Interviewer: The target is fatty acid binding protein 10b, liver basic, from Petromyzontidae.

Target sequence: MAFNGKWKLISTDNYDEFMKICKFPDDVIAKGRDAVTETTIEQTGDKFVVKAVTNGKEVVNSFTLGQETSLTGTLGTSAKCIAVLEGGKLIYKVDKLTHTQEVKGDELIENVTAGNVTMIRKHKRVA

Starting minibinder: SESEEEKEELEEELRDRLEIYKVLDVFFGAEYADVLYEAFLRLIEAIRENADYVSEEFIREAERLRDFMERIAAEMQ

Designer: All structures and binding effects here are computed, not measured.

Interviewer: In the binder's first helix, R17 touches target K23, and Y32 lies against target Y15, G32 and A35. Do R17→D and Y32→V leave binding intact?

Designer: No, they are predicted to impair it, so the parent sequence stays. D17 gains a salt bridge to target K23, but V32 only grazes target G32 and A35. Valine may be too short there, though neither mutation is isolated.

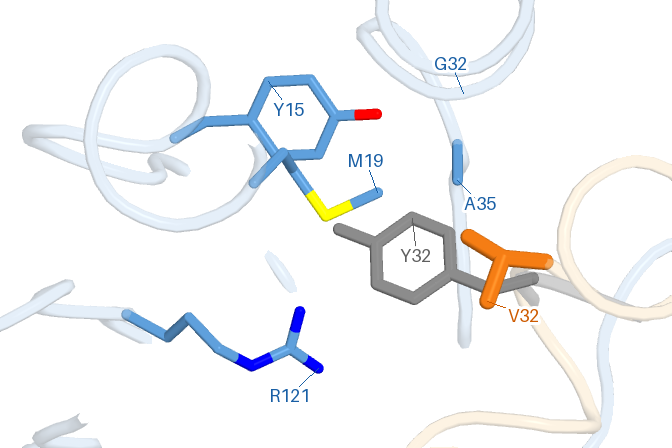
Y32→V near target Y15, G32 and A35, with the old side chain gray, the new one orange and target residues blue. Only one of the repeated predictions is pictured each time, with dashes for its possible hydrogen bonds; the discussion ignores those that don't recur across predictions.

Interviewer: I'm thinking about V23→I, E31→S and Y32→L. Binder V23 touches target V94 and L97, while E31 meets target A35, T37 and T54 and pairs with R121. Worth it?

Designer: Not for binding; no change is expected, and they aren't kept. I23 holds the same partners, L32 rests on target G32, and S31 trades the salt bridge for a hydrogen bond to target R121.

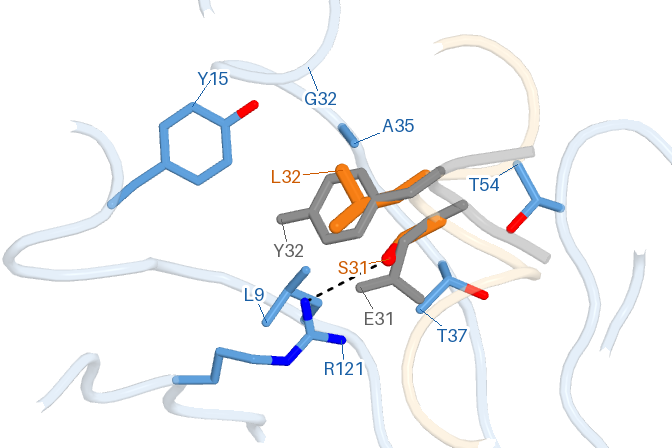
E31→S and Y32→L near target G32, T37 and R121.

Interviewer: How do F28→H, F68→Y and I72→M look? Binder F28 contacts target H99, V112 and R121. From the second helix, F68 and I72 touch target G76 and L75, respectively.

Designer: Unremarkable, with predicted binding unchanged. H28 loses target V112 but hydrogen-bonds to H99 and R121, which may compensate. The other substitutions keep their partners, and the parent sequence stands.

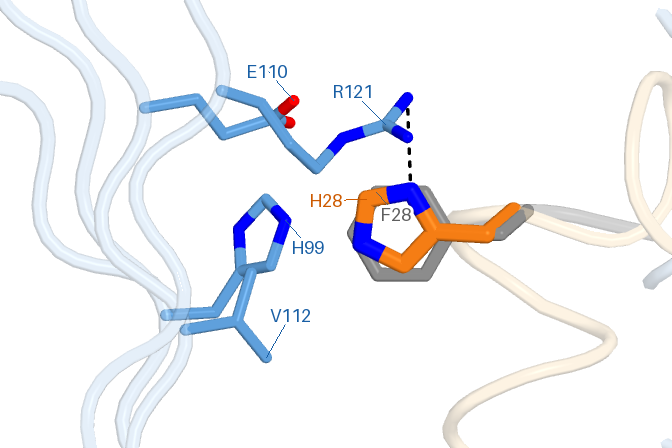
F28→H near target H99, V112 and R121.

Interviewer: Do Y32→L and M69→L leave binding intact? Binder Y32 still reaches target Y15, G32 and A35, and M69, in the second helix, only brushes target L75 and T77.

Designer: Yes, and they are predicted to improve it, making this the parent sequence. L69 settles against target L75, L32 keeps target G32, and binder A33 gains target T74. Better hydrophobic packing around the L75 loop is a plausible reason, but the mutations share the credit.

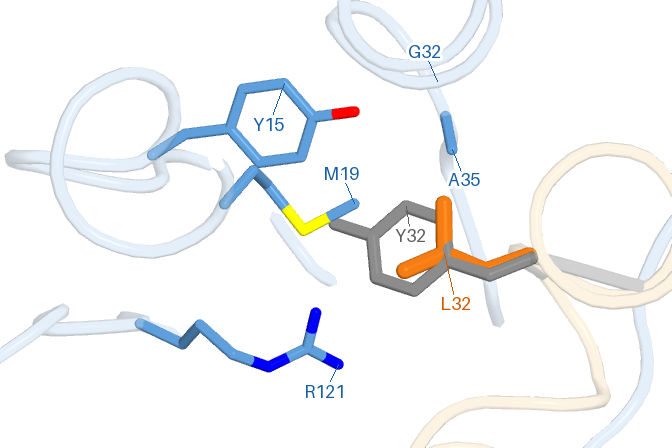
Y32→L near target Y15, G32 and A35.

Interviewer: Are E2→P, V23→I and A73→Y worth trying? Binder V23 sits against target V94 and L97. Neither E2, near the N-terminus, nor A73, in the second helix, has a steady contact.

Designer: Probably, yes. A gain is predicted, and all three enter the parent sequence. I23 keeps its hydrophobic partners, Y73 skims target L75, and P2 makes no lasting contact. Binder M76 gains target T74, and binder E19 no longer crowds the like-charged target D95. Either shift could help.

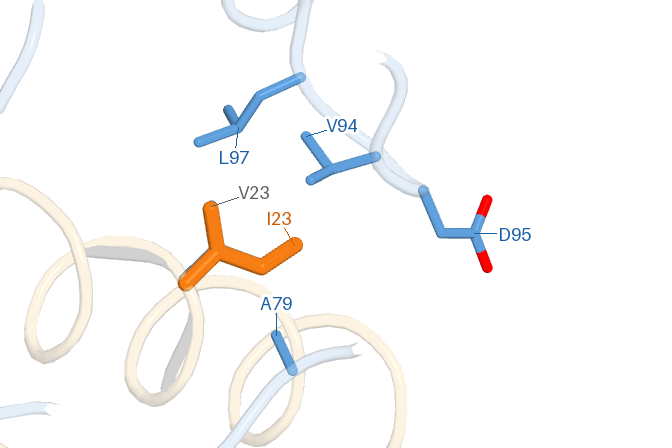
V23→I near target V94, D95 and L97.

Interviewer: How do E31→D and A46→E look? Binder E31 has its salt bridge to target R121, while A46 has no steady partner.

Designer: Neutral in the prediction, so neither is kept. The shorter D31 loses target T54 but still reaches R121, suggesting either acid serves. E46 stays clear of the target.

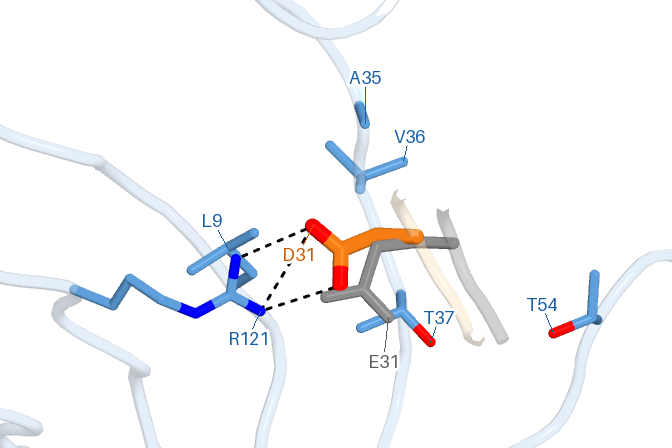
E31→D near target T37, T54 and R121.

Interviewer: Do E13→W and R17→Y leave binding intact? Binder E13 grazes target K23, which R17 also touches.

Designer: Yes, it is predicted to be essentially untouched. Both rings lie against target K23, and Y17 adds target C22. Extra bulk at this edge seems to buy little, and the parent sequence remains.

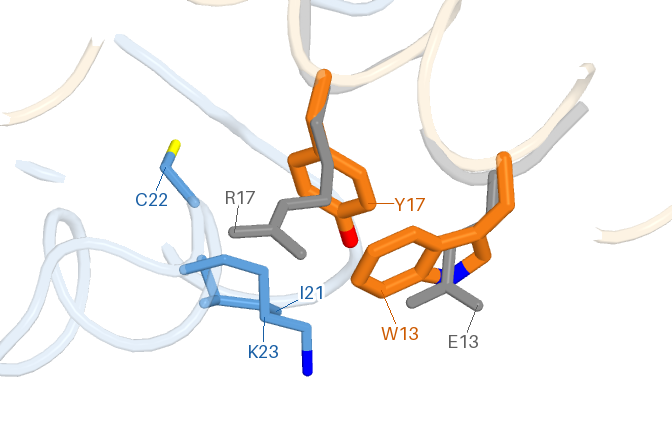
E13→W and R17→Y near target C22 and K23.

Interviewer: Consider D25→R, F28→V and E38→D. Binder D25 hydrogen-bonds to the backbone of target T74, L75 and T77. F28 meets target H99, V112 and R121, and E38 touches target V28 and pairs with K31. Worth it?

Designer: Probably not; predicted binding falls sharply. R25 retains a hydrogen bond to target T77 but loses the backbone network, and binder A30 lets go of target T74. V28 keeps only target R121, while D38 preserves its salt bridge. Aspartate can accept hydrogen bonds from backbone amides and arginine's side chain cannot, so I suspect the loop loses its anchor.

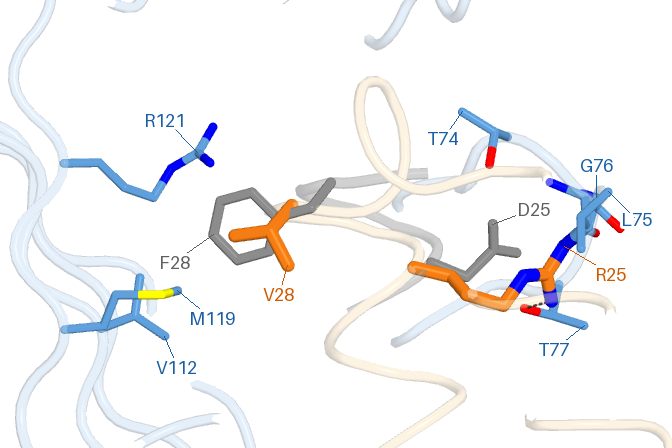
D25→R and F28→V near target T74, L75, T77 and R121.

Interviewer: How do E13→D, F27→L and L36→Y look? Binder E13 skims target K23, F27 nestles among target L71, Y92, V94 and H99, and L36 touches target F24.

Designer: Poor; modelled binding deteriorates. D13 and Y36 keep their partners, but L27 retains only target H99. Leucine probably underfills that pocket.

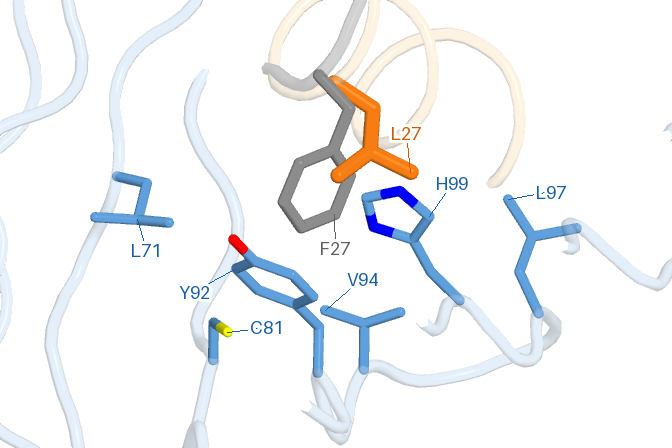
F27→L near target L71, Y92, V94 and H99.

Interviewer: Do A30→Q and M76→N leave binding intact? Binder A30 touches target A52 and bonds through its backbone to target T54 and T74. M76 rests on target T74.

Designer: Yes, with no predicted shift, so the parent sequence stays. Q30 keeps those backbone bonds and adds target T37. N76 replaces packing with hydrogen bonds to target K57 and T74, apparently an even exchange.

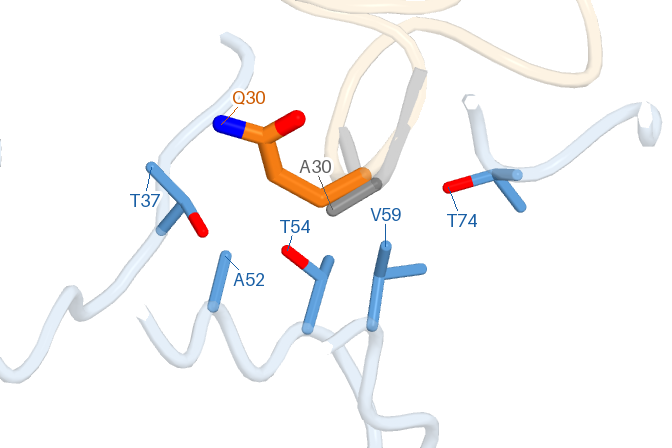
A30→Q near target T37, A52, T54 and T74.

Interviewer: What about pairing F27→L, in that same pocket, with L65→A? Binder L65 only brushes target T77. Worth it?

Designer: Probably not; binding is predicted to fall. A65 loses its faint contact, and L27 again gives up target L71, Y92 and V94. The same loss with different companions strengthens the case for phenylalanine.

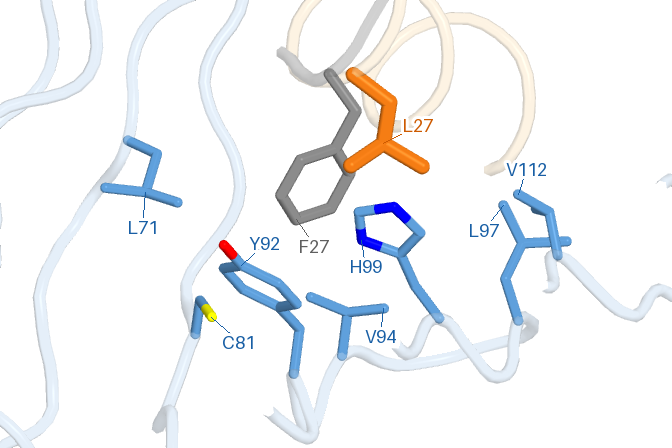
F27→L near target L71, Y92, V94 and H99.

Interviewer: How do D16→H and R42→A look? Binder D16 forms a salt bridge with target K96. R42 forms one with target D27 and touches P25.

Designer: Unremarkable; computed binding holds level, and neither is adopted. H16 still touches target K96, but both salt bridges vanish. These outlying pairs probably contribute little, perhaps because water competes for them.

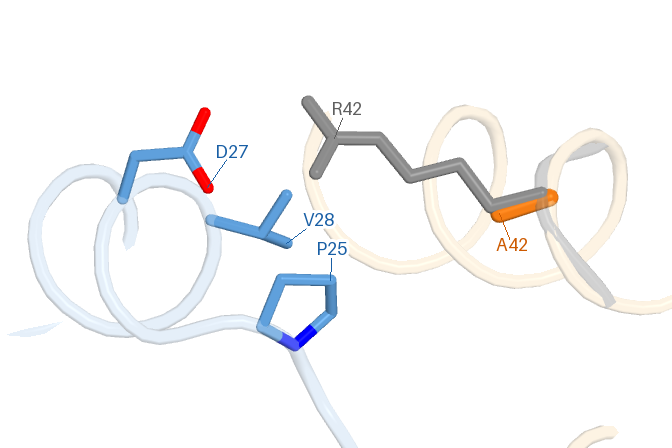
R42→A near target P25 and D27.

Interviewer: Do D25→A, V35→T and Y73→D leave binding intact? Binder D25 grips the target's T74 loop, V35 touches target F24, V28 and K31, and Y73 grazes target L75.

Designer: No, weaker binding is predicted. A25 cannot make the side-chain hydrogen bonds, and binder A30 loses its backbone bonds too. T35 shifts to target V28 and G32, and D73 loses contact. A loosened loop is my leading explanation.

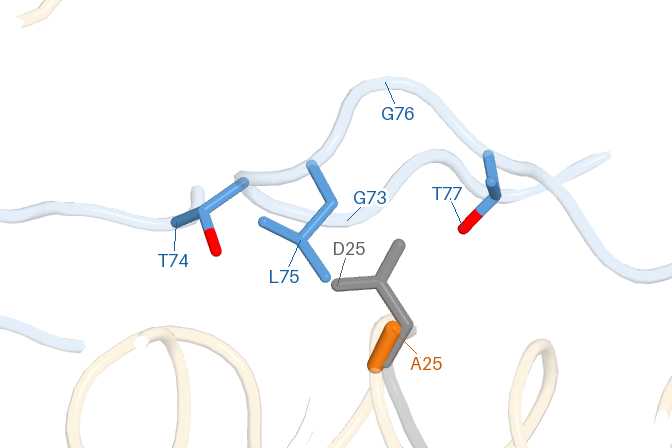
D25→A near target G73, T74, L75 and T77.

Interviewer: I'm considering I20→L and L36→I. Binder I20 touches target C22 and K96, and L36 touches target F24. Worth it?

Designer: Not for binding; no change is expected, so they aren't kept. L20 adds target L97 as binder L24 loses it, and I36 adds target L75. Similar hydrophobic side chains seem interchangeable here.

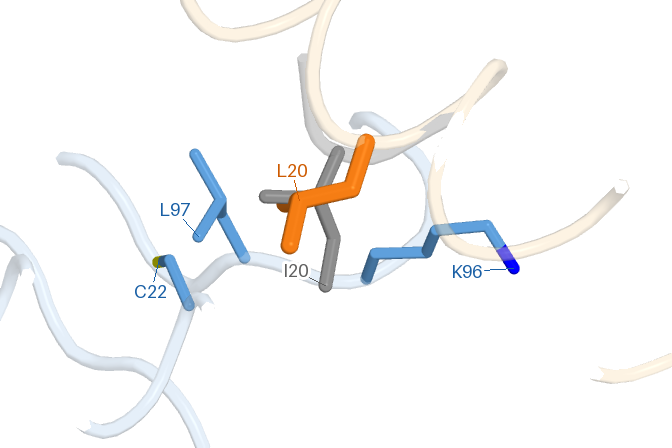
I20→L near target C22, K96 and L97.

Interviewer: How do D16→Q, I23→R and Y37→I look? Binder D16 pairs with target K96, I23 lies against target V94 and L97, and Y37 touches target L75.

Designer: Poor, with a predicted decline. Q16 loses the salt bridge, and I37 keeps target L75. R23 leaves target V94, reaching A79 and the backbone of D95. Since losing that salt bridge was tolerated earlier, a charge in this hydrophobic patch is the likelier cost.

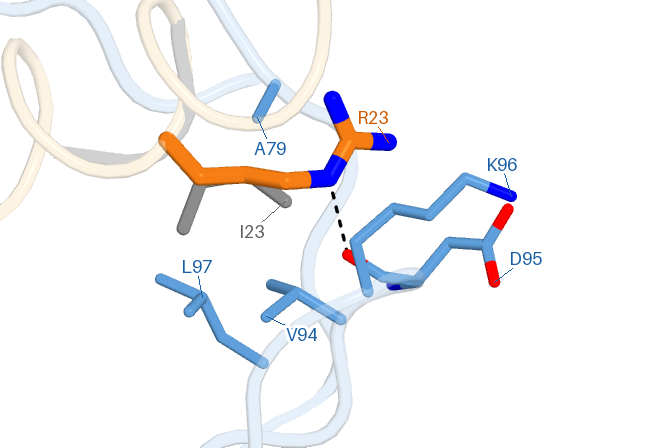
I23→R near target A79, V94, D95 and L97.

Interviewer: Do L24→F, V26→N and F27→Y leave binding intact? Binder L24 contacts target F18, F24 and L97, V26 contacts target L71, T72 and S78, and F27 fills the neighboring pocket.

Designer: No, a large loss is predicted. Binder F24 gains target M19 and C22 but loses L97. N26 keeps only target L71 and Y27 only target H99, each with a hydrogen bond. Those bonds probably cannot repay the lost packing and the burial of polar groups.

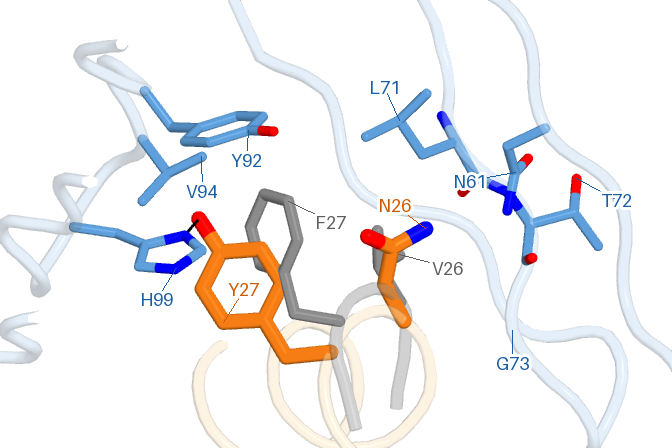
V26→N and F27→Y near target L71, Y92, V94 and H99.

Interviewer: Are I23→N, V26→N and L69→H worth trying? Binder I23 meets target V94 and L97, V26 meets target L71, T72 and S78, and L69 meets target L75.

Designer: Probably not; binding is expected to drop. N23 hydrogen-bonds to target D95, N26 to the backbone of target L71 and T77, and H69 to that of target L75. Yet N23 loses target L97 and N26 loses its packing, again suggesting these sites prefer nonpolar side chains.

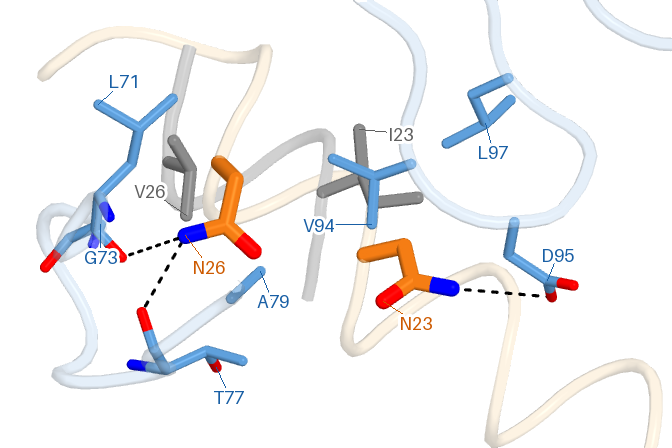
I23→N and V26→N near target L71, T77, V94 and D95.

Interviewer: How do F28→A and A30→R look? Binder F28 spans target H99, V112 and R121, and A30 sits against target A52.

Designer: Unfavorable; predicted binding weakens. A28 scarcely reaches target R121. R30 keeps its backbone bonds and gains target T37 and T39, but brings positive charge near R121. Both the missing ring and repulsion could contribute.

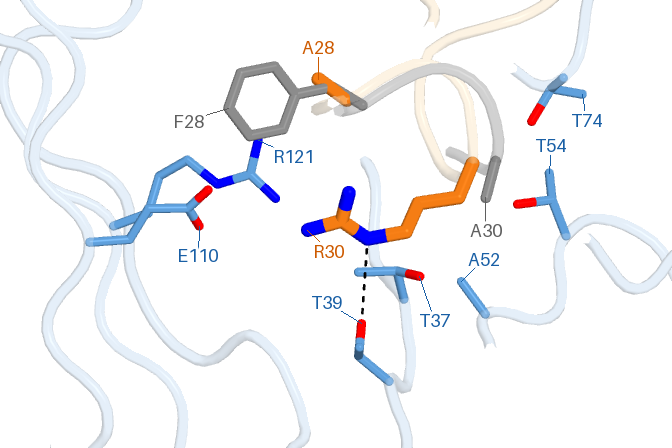
F28→A and A30→R near target T37, T39 and R121.

Interviewer: Do D25→I, F28→H and G29→Y leave binding intact? Binder D25 bonds to the target's T74 loop, F28 meets target H99, V112 and R121, and G29's backbone bonds to target T74.

Designer: No, predicted binding is far weaker. I25 touches target G73 and L75 without hydrogen bonds, Y29 has no steady contact, and binder A30 loses target T74. H28 loses target H99, but histidine was tolerated before, so I suspect positions 25 and 29.

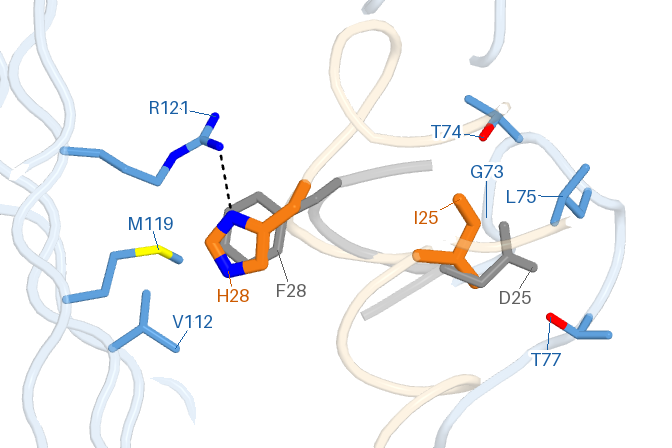
D25→I and F28→H near target G73, L75, V112 and R121.

Interviewer: Which design comes out best?

Designer: The parent sequence carrying E2→P, V23→I, Y32→L, M69→L and A73→Y. It is predicted to bind far better than the start, with a confidently modelled interface.

Final sequence: SPSEEEKEELEEELRDRLEIYKILDVFFGAELADVLYEAFLRLIEAIRENADYVSEEFIREAERLRDFLERIYAEMQ

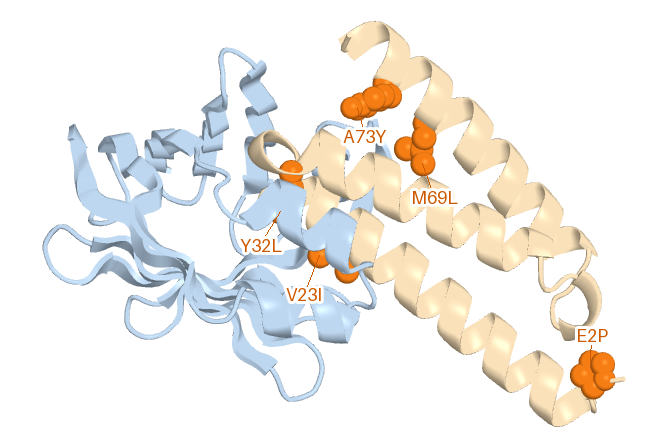
The final complex, with the target pale blue, the binder pale orange and side chains that differ from the start as orange spheres.

Interviewer: What does this target want from a binder?

Designer: The predictions favor a first helix anchored by binder D25 to the target loop from T74 to T77, with G29 and A30 adding backbone hydrogen bonds. They favor phenylalanine at binder 27, a ring at 28, and aliphatic side chains at 23, 24 and 26. Leucines at binder 32 and 69 suit the best design, the latter against target L75. Binder positions 16, 31 and 42 appear flexible.

They argue against replacing D25, enlarging G29, shrinking F27 or F28, adding positive charge near target R121, or making binder 23 and 26 polar. Because mutations came in groups, each individual preference remains an inference.